# An antibody Fv against a Gemmobacter heavy metal transport protein

The target was a heavy metal transport/detoxification protein from Gemmobacter aquaticus, possibly just one domain of it.

Target sequence: MIRFNIPDMNCGHCRASIEAALTPMPGVNALRFDIDGRMIEVEGDAPAAEIIQVLDAIGFPAKVLG

Starting Fv: VH: QVQLQESGPGLVKPSETLSLTCSISGVSVNSDYWSWIRQSPGKGLEWIGYIFHSRFIKYNPSLKSRLTISVDTSKNQFSLKITSVTAADTAVYYCASIKVSGPPAFEYWGQGTPVTVSS VL: EIVLTQSPATLSVSPGGRASLSCRASQSIRNHLSWYQQKPGQAPRLVIYGASRRATDISPRFSGSRSGTDFNLTISRMQSGDFAVYFCQQRNSWPLTFGQGTKLEIK

This is the structural model for those sequences.
Amino acid sequence: MIRFNIPDMNCGHCRASIEAALTPMPGVNALRFDIDGRMIEVEGDAPAAEIIQVLDAIGFPAKVLG
Amino acid sequence: QVQLQESGPGLVKPSETLSLTCSISGVSVNSDYWSWIRQSPGKGLEWIGYIFHSRFIKYNPSLKSRLTISVDTSKNQFSLKITSVTAADTAVYYCASIKVSGPPAFEYWGQGTPVTVSS
Amino acid sequence: EIVLTQSPATLSVSPGGRASLSCRASQSIRNHLSWYQQKPGQAPRLVIYGASRRATDISPRFSGSRSGTDFNLTISRMQSGDFAVYFCQQRNSWPLTFGQGTKLEIK
């Protein structure tokens, strides 16, 4: 599991967009959202760098959280 | 309505480069996951790679050293190049897409274009 | 890479009958499996996604199920348009892979 901070994720439409973009990725097996914390958890073996690239492409720059 | 159409030469000589283009209508090439998939009697259906938002590209590792997938936003197209082709690259080539807001599966397909690698 | 093994290679069914096609994954793929129908000279068509969800405009005669790493496609009351080749496909792990297909033919 890898956690990402997504500062621009602030509403339900943001969650829906992120979920729709990440769900087709191989190795993204489950997603957990914390809108108030601006954070997502990604379960699976997709590389964090690839997840960040997809998130950046849809307008949600992200950073890995420890 | 989303429509995909493959185009390119049907015959390619061994050791040369296979080049195909997929023309997209009904949606922007920047909106979805766009894939190349090929089908041959020996290997069945094989996923070649995809591109998302003109920036994120992933290749099948079995082919990756010979592949380039690219986008031409002005023409609303994406393309496939495979270098150094052999008879093993003879197949019907499809472009296909996973729509971001739809089922996470290949919902849209082109008609397919046959490519033969032969002298 | 994940291998999808389909069985049988060919299945003969009488019109009006019931077909059951199998796809087994070499490791866990959760519900990240789709089924496609392909008729001669045509591109594959999405039938089932998420192991059991029907794609748009797919008859309820088509049903998908999962038990662990074993997946089944069932077609009841077979019609002439259902005789085709069927492929399973996984999206759980990179690279995306397909099964080798099951040809469903008229008995």
């Amino acid at each position: 599991m890898i956690r990402f901070n997504i500062p621009d994720m602030n509403c339900g439409h943001c969650r829906a967009s992120i979920e729709a973009a990440l769900t087709p990725m191989p190795g993204v097996n489950a997603l957990r959202f914390d809108i108030d914390g601006r954070m997502i958890e990604v379960e699976g073996d997709a590389p964090a760098a690839e997840i960040i690239q997809v998130l950046d492409a849809i307008g949600f720059p992200a950073k890995v959280l420890g | 309505q989303v429509q995909l159409q493959e185009s390119g030469p049907g015959l390619v000589k061994p050791s040369e480069t296979l080049s195909l283009t997929c023309s997209i209508s009904g949606v922007s090439v920047n909106s979805d996951y766009w894939s190349w998939i090929r089908q041959s009697p020996g290997k069945g259906l094989e996923w070649i790679g995809y591109i998302f938002h003109s920036r994120f590209i992933k290749y099948n590792p079995s082919l990756k050293s010979r592949l380039t997938i690219s986008v031409d936003t002005s023409k609303n197209q994406f393309s496939l190049k495979i270098t150094s082709v052999t008879a093993a690259d003879t197949a019907v080539y499809y472009c296909a897409s996973i729509k971001v807001s739809g089922p996470p599966a290949f919902e849209y397909w082109g008609q397919g274009t046959p490519v033969t690698v032969s002298s | 890479e994940i291998v999808l093994t389909q069985s049988p290679a060919t299945l003969s069914v009488s019109p009006g009958g019931r077909a059951s096609l199998s796809c087994r994954a070499s490791q866990s793929i959760r519900n990240h499996l789709s089924w496609y129908q392909q008729k001669p000279g045509q591109a594959p068509r999405l039938v089932i996604y998420g192991a059991s969800r029907r794609a748009t405009d797919i008859s309820p005669r088509f049903s998908g199920s999962r038990s662990g790493t074993d997946f089944n496609l069932t077609i009841s009351r077979m019609q002439s348009g259902d005789f085709a080749v069927y492929f399973c496909q996984q999206r759980n792990s990179w690279p995306l892979t397909f099964g080798q297909g099951t040809k469903l033919e008229i008995k």

In the starting design, heavy-chain CDR-H2 lay against the target helix running through Glu50 to Ile58. CDR-H1 and CDR-H3 met the helix end and loop at target Ala20 to Pro24, and the light chain covered target Pro26 to Asn29. Numbering is sequential along each chain.

All structures and binding effects here were computed, not measured. Each mutant was built on the template, the best design up to that point, and compared with it.

## The heavy-chain aromatics

The first mutant combined heavy-chain Tyr33→Trp and Phe56→Tyr. Tyr33 had hydrogen-bonded to the target's Ala21 backbone and rested on Pro24, while Phe56 lay on target Met25, Glu50, Gln53 and Val54. Predicted affinity turned out about unchanged, so the template stayed. Trp33 traded its hydrogen bond for packing on target Met25 and Val54, and Tyr56 bonded to target Glu50. A loss and a gain may have cancelled.

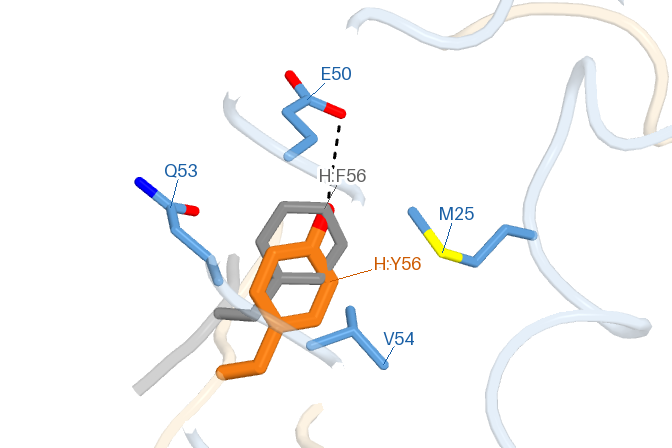
Heavy-chain Phe56→Tyr beside target Met25, Glu50, Gln53 and Val54, with the old side chain gray, the new one orange and the target blue. Dashes in these pictures mark polar contacts in a single prediction; some don't hold up in repeat predictions, and the text doesn't count them.

Heavy-chain Phe52→Arg and Phe56→Ile replaced two neighbouring rings, with Phe52 having covered target Ala21, Val54 and Ile58. As a result, predicted affinity was lost. No reliable pose emerged. A charge on that hydrophobic patch was plausibly costly, though the mutations were not separated.

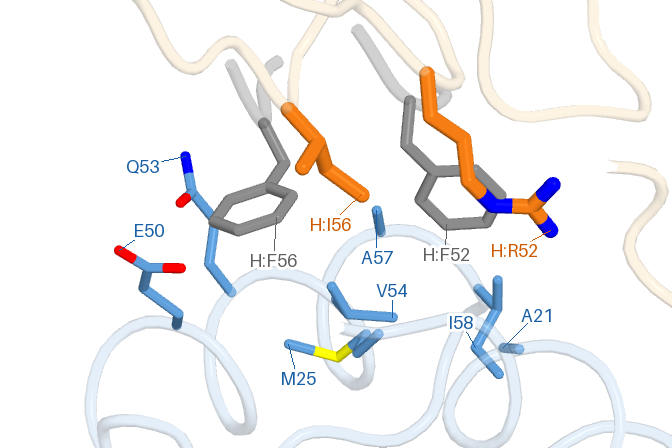
Heavy-chain Phe52→Arg and Phe56→Ile near target Ala21, Met25, Glu50, Val54 and Ile58.

## CDR-L3 and CDR-H2

Light-chain Leu96→Asp changed a side chain that sat against target Pro26. It probably impaired binding, according to the prediction. The complex could not be placed with confidence, perhaps because a carboxylate beside proline sheds water without finding a partner.

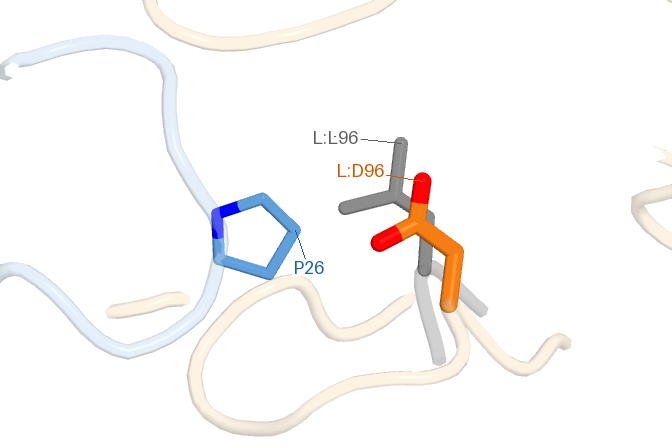
Light-chain Leu96→Asp beside target Pro26.

Heavy-chain His53→Gln came with light-chain Asn92→Tyr. His53 had touched target Ala57 and bonded to its backbone, and Asn92 had shared a backbone hydrogen bond with target Gly27. Engineered into the template, the pair loosened predicted binding. The pose was too uncertain to implicate either.

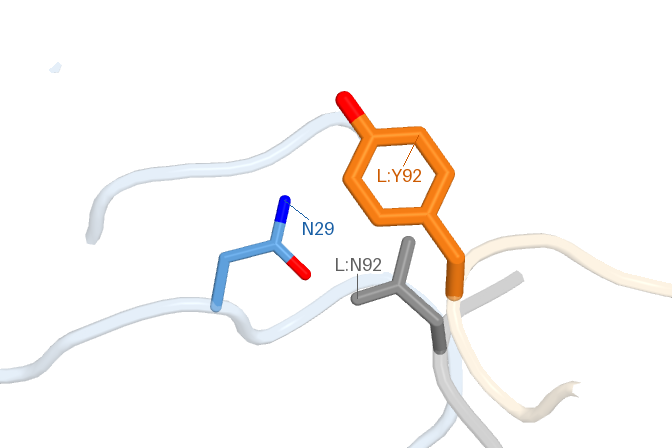
Light-chain Asn92→Tyr near target Asn29.

Heavy-chain Phe52→Leu shrank the side chain on the hydrophobic patch, while light-chain Arg91→Lys replaced a hydrogen-bond donor to the target's Thr23 backbone. Modelled affinity turned out lower. With no dependable pose, lost ring surface and a lost guanidinium both remained possible causes.

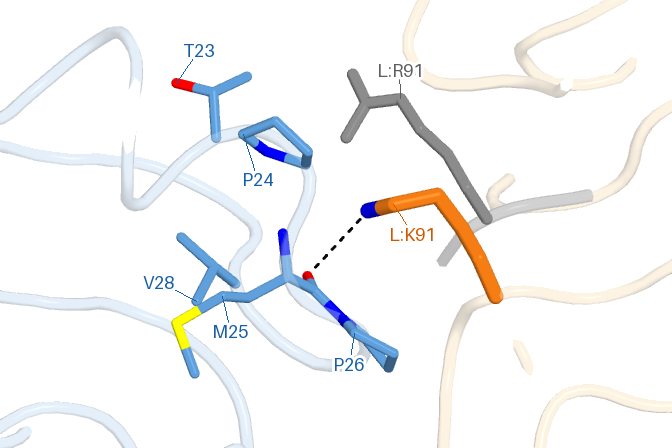
Light-chain Arg91→Lys near target Thr23 to Pro26 and Val28.

Heavy-chain Phe56→Tyr was then made alone, at the ring lying over target Glu50, Gln53 and Val54. Predicted affinity was gained, and this mutant became the template. The ring kept those contacts, though not target Met25, and its hydroxyl bonded to Glu50. Tyrosine seemed to suit a site where nonpolar surface adjoins an acid, and Trp33 had probably masked the benefit earlier.

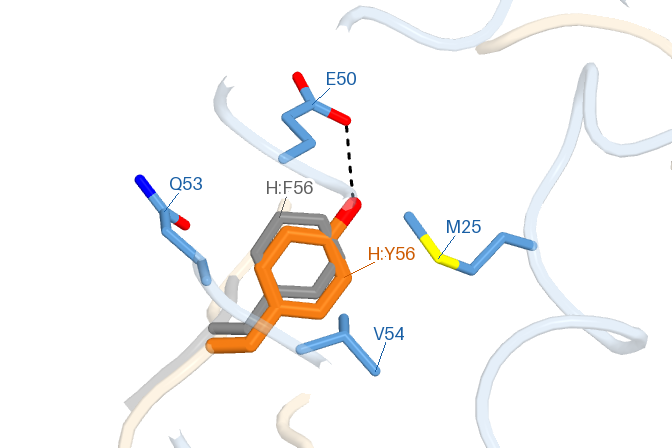
Heavy-chain Phe56→Tyr among target Met25, Glu50, Gln53 and Val54.

Heavy-chain Arg55→Asn was paired with light-chain Leu96→Asp. Arg55 had touched target Ala57 and held Asp56 by a salt bridge and a backbone hydrogen bond, whereas Leu96 now only grazed target Pro26. The pair was predicted to impair binding severely, and gave no trustworthy pose. Losing the salt bridge may have compounded the aspartate's earlier cost.

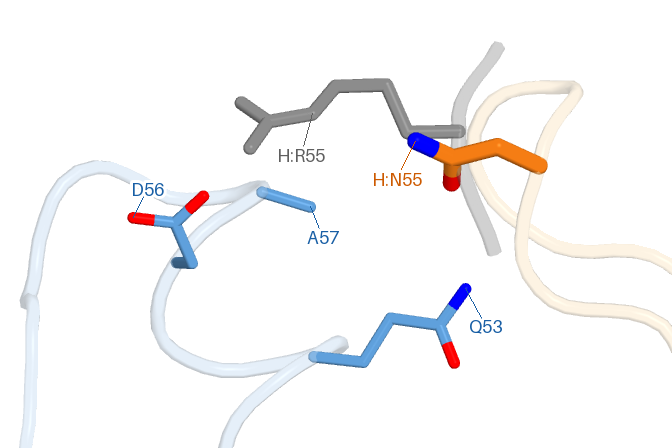
Heavy-chain Arg55→Asn near target Gln53, Asp56 and Ala57.

## The target's Glu50 helix and Pro26

Heavy-chain Arg55→Glu and Tyr56→Phe altered the partners of target Asp56 and Glu50. Introduced together, they loosened modelled binding. Glu55 found no lasting contact, as would fit repulsion between acids, and Phe56 kept its packing without the hydrogen bond.

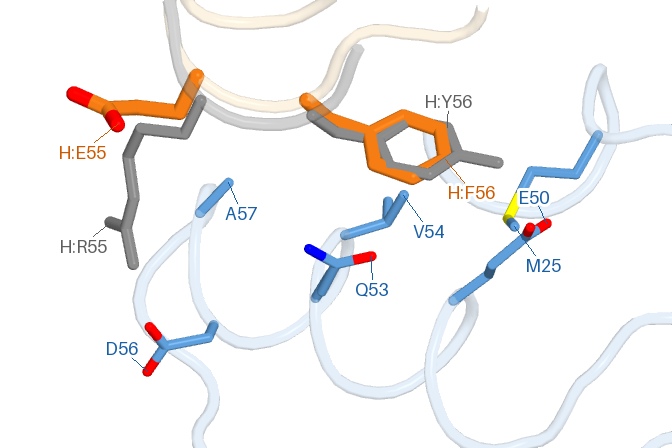
Heavy-chain Arg55→Glu and Tyr56→Phe along target Glu50, Gln53, Val54, Asp56 and Ala57.

Heavy-chain His53→Tyr enlarged a residue that touched target Ala57 and Ile58 and bonded to the Ala57 backbone. Predicted affinity came out lower. Tyrosine packed on both residues but lost the bond, suggesting that bulk could not replace a well-placed ring nitrogen.

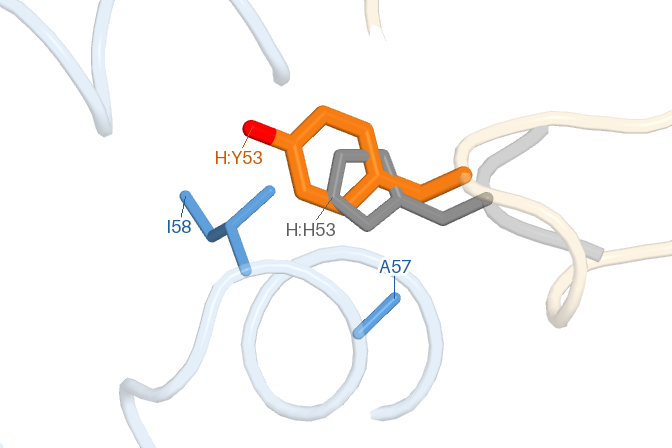
Heavy-chain His53→Tyr beside target Ala57 and Ile58.

Heavy-chain Tyr50→Arg changed a residue that only brushed target Met25 and Pro26. Much of the predicted affinity was lost, along with any reliable pose. Such light contacts did not explain this, although the ring may have supported neighbouring antibody loops.

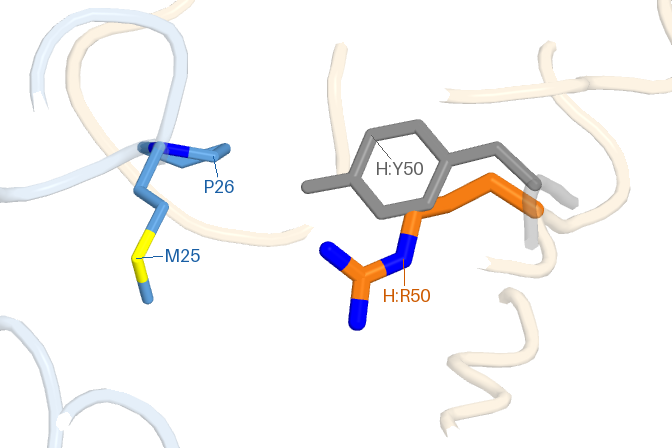
Heavy-chain Tyr50→Arg near target Met25 and Pro26.

Heavy-chain Tyr56→Phe removed the hydroxyl bonded to target Glu50, and light-chain Leu96→Ile reshaped the side chain skimming target Pro26. The modelling indicated that they impaired binding. Ile96 and heavy-chain Tyr50 both settled onto Pro26, but apparently could not offset the missing bond and heavy-chain His53's lost contact with target Ile58.

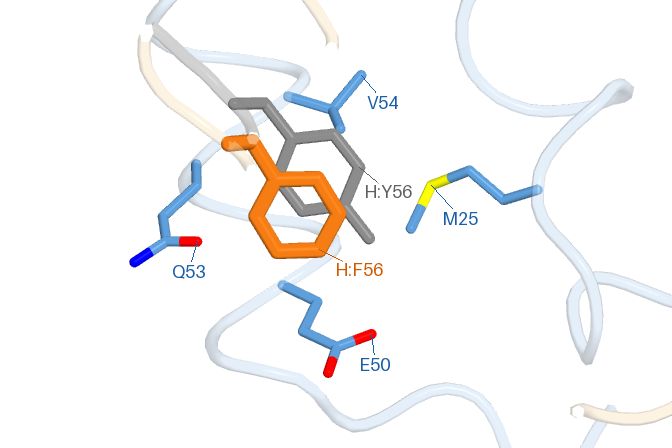
Heavy-chain Tyr56→Phe near target Met25, Glu50, Gln53 and Val54.

Heavy-chain His53→Tyr, at the contact with target Ala57 and Ile58, returned with Lys58→Arg, which replaced a salt-bridge partner of target Glu50. In the template, they greatly loosened predicted binding, and the pose was unresolved. Since Tyr53 alone had cost less, arginine probably added to the damage despite keeping the charge.

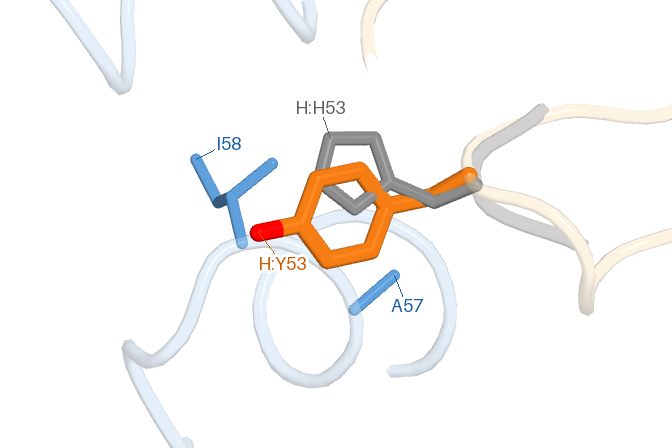
Heavy-chain His53→Tyr beside target Ala57 and Ile58, with the mutant laid onto the earlier design's pose.

## The target loop from Pro24 to Gly27

Heavy-chain Arg55→Tyr removed the charge facing target Asp56, and light-chain Asn92→Arg changed the residue backbone-bonded to target Gly27. Computed affinity turned out lower. Arg92 kept that bond, touched target Asn29 and formed a salt bridge with Asp45, while Tyr55 retained only target Ala57. The new bridge seemingly did not repay the lost bonds.

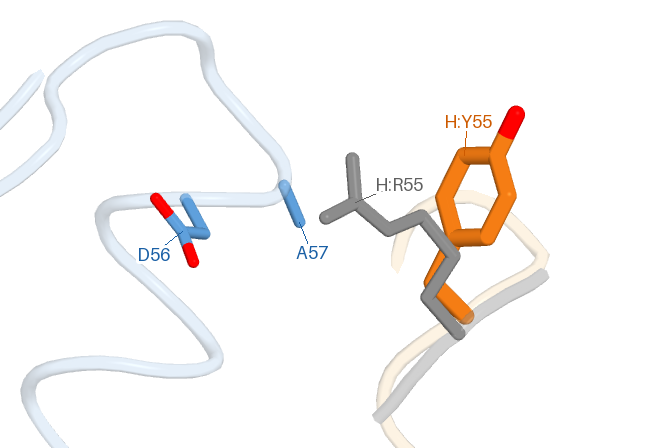
Heavy-chain Arg55→Tyr near target Asp56 and Ala57.

Heavy-chain Tyr33→Trp and light-chain Asn92→Ser changed the residues bonded to the target backbone at Ala21 and Gly27, respectively. Some predicted affinity was lost as a result. Ser92 kept its bond and added one to target Asn29, and Trp33 spread over target Pro24, Met25 and Val54. Losing the Ala21 bond was the likelier cost.

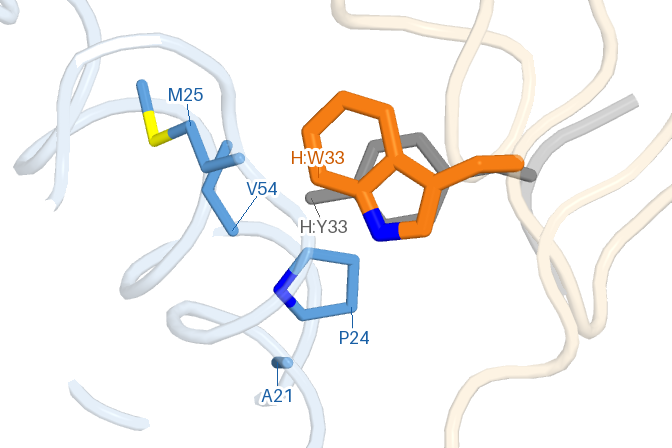
Heavy-chain Tyr33→Trp among target Ala21, Pro24, Met25 and Val54.

Heavy-chain Tyr33→Trp, again replacing the donor to target Ala21, next accompanied light-chain Trp94→Leu, where the ring had made only glancing contact with target Pro26. This probably impaired binding in the model. Leu94 packed against Pro26, but Trp33 once more lacked the hydrogen bond, the suspected weakness of every mutant carrying it.

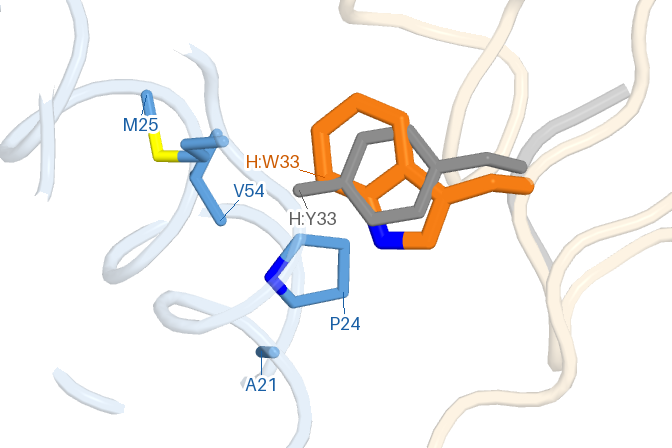
Heavy-chain Tyr33→Trp near target Ala21, Pro24, Met25 and Val54.

Light-chain Ser93→Trp and Leu96→Gly changed two residues at the fringe of target Pro26. Built into the template, they sharply loosened predicted binding. No credible pose showed why, but added bulk and a flexible glycine could have distorted CDR-L3.

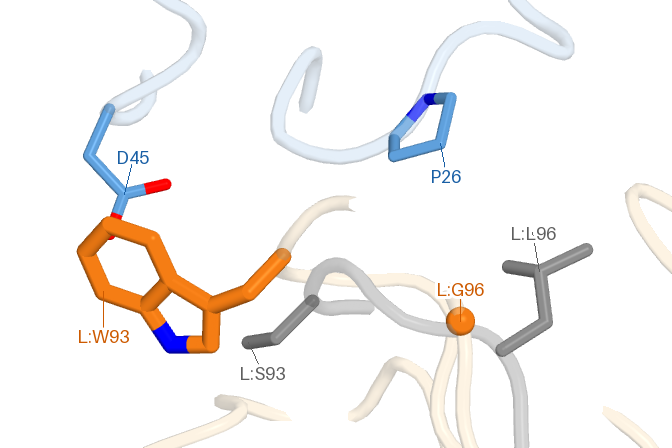
Light-chain Ser93→Trp and Leu96→Gly near target Pro26 and Asp45.

## The region around target Asn29 and Asp45

Heavy-chain Gly102→Ile added a side chain at a CDR-H3 position with no stable target contact, and light-chain Asn92→Tyr placed a ring at the backbone link to target Gly27. Predicted affinity turned out far higher, and this became the template. Ile102 packed on target Thr23 and Asn29. Tyr92 kept the link, lay against target Gly27 and Asp45, and bonded to Asp45's side chain and backbone.

Covering this extra surface apparently outweighed losses elsewhere, including heavy-chain Arg55's salt bridge, though neither mutation could be credited alone. Tyr92's earlier showing may have reflected its partner, heavy-chain Gln53.

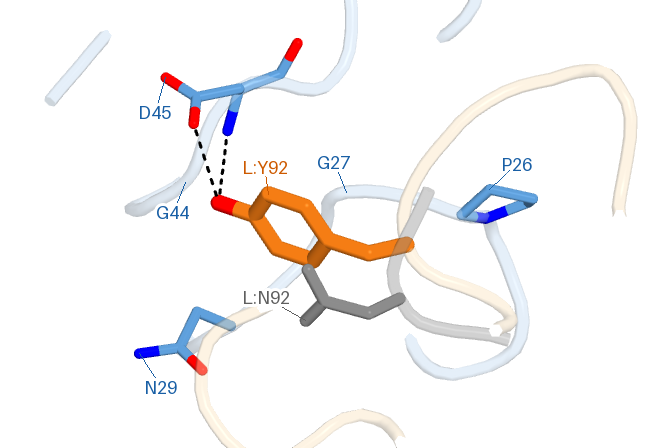
Light-chain Asn92→Tyr among target Pro26, Gly27, Asn29, Gly44 and Asp45.

Heavy-chain Asp32→Gln was combined with light-chain Arg91→Asn. Asp32 had no persistent target contact, and Arg91 now bonded to the target's Pro24 backbone. Predicted affinity was gained, and both were kept. Gln32 stayed clear of the target and Asn91 only grazed target Pro26 and Gly27, so their own contacts did not explain it. Slight resettling may have helped, since heavy-chain Tyr33, Val100 and Ile102 gained packing on target Ala21, Thr23 and Val28, respectively.

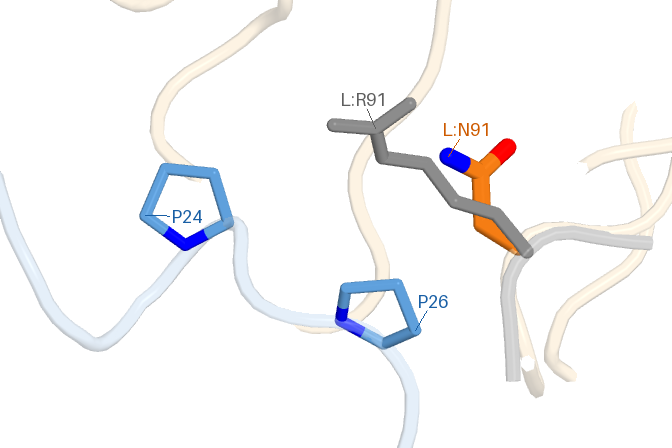
Light-chain Arg91→Asn near target Pro24 and Pro26.

## The assembled interface

That last mutant was the best overall, with a confidently modelled interface and predicted binding far above the start. It carried heavy-chain Asp32→Gln, Phe56→Tyr and Gly102→Ile, and light-chain Arg91→Asn and Asn92→Tyr.

Final Fv: VH: QVQLQESGPGLVKPSETLSLTCSISGVSVNSQYWSWIRQSPGKGLEWIGYIFHSRYIKYNPSLKSRLTISVDTSKNQFSLKITSVTAADTAVYYCASIKVSIPPAFEYWGQGTPVTVSS VL: EIVLTQSPATLSVSPGGRASLSCRASQSIRNHLSWYQQKPGQAPRLVIYGASRRATDISPRFSGSRSGTDFNLTISRMQSGDFAVYFCQQNYSWPLTFGQGTKLEIK

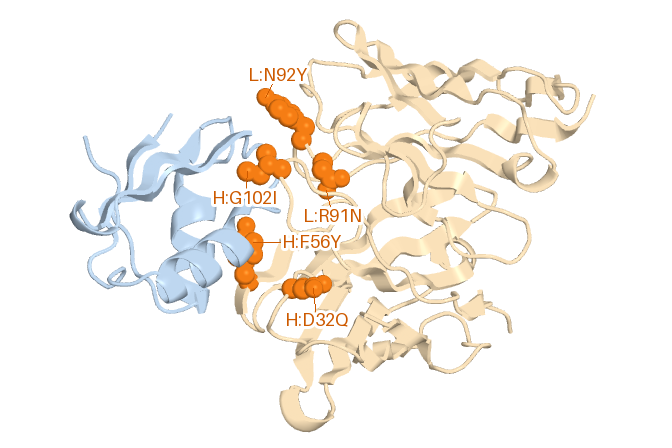
The final complex, with the target pale blue, the Fv pale orange and side chains differing from the start as orange spheres.

The predictions favored rings that both packed and hydrogen-bonded: heavy-chain Tyr33 at target Ala21, heavy-chain Tyr56 at target Glu50, and light-chain Tyr92 at target Asp45. They also favored heavy-chain Phe52 on the target's Ala21, Val54 and Ile58 patch, heavy-chain Lys58 opposite Glu50, and a branched hydrophobe at heavy-chain 102 over target Thr23 and Val28 to Ala30. Only Tyr56's gain was isolated, and the other preferences rested on combined mutations.

The predictions also favored keeping heavy-chain Tyr50, His53 and Arg55, and light-chain Leu96, while light-chain 91 accepted a smaller, neutral residue. They argued against charges beside target Pro26 at heavy-chain 50 or light-chain 96, an acid facing target Asp56, and larger rings that gave up a hydrogen bond at heavy-chain 33 or 53.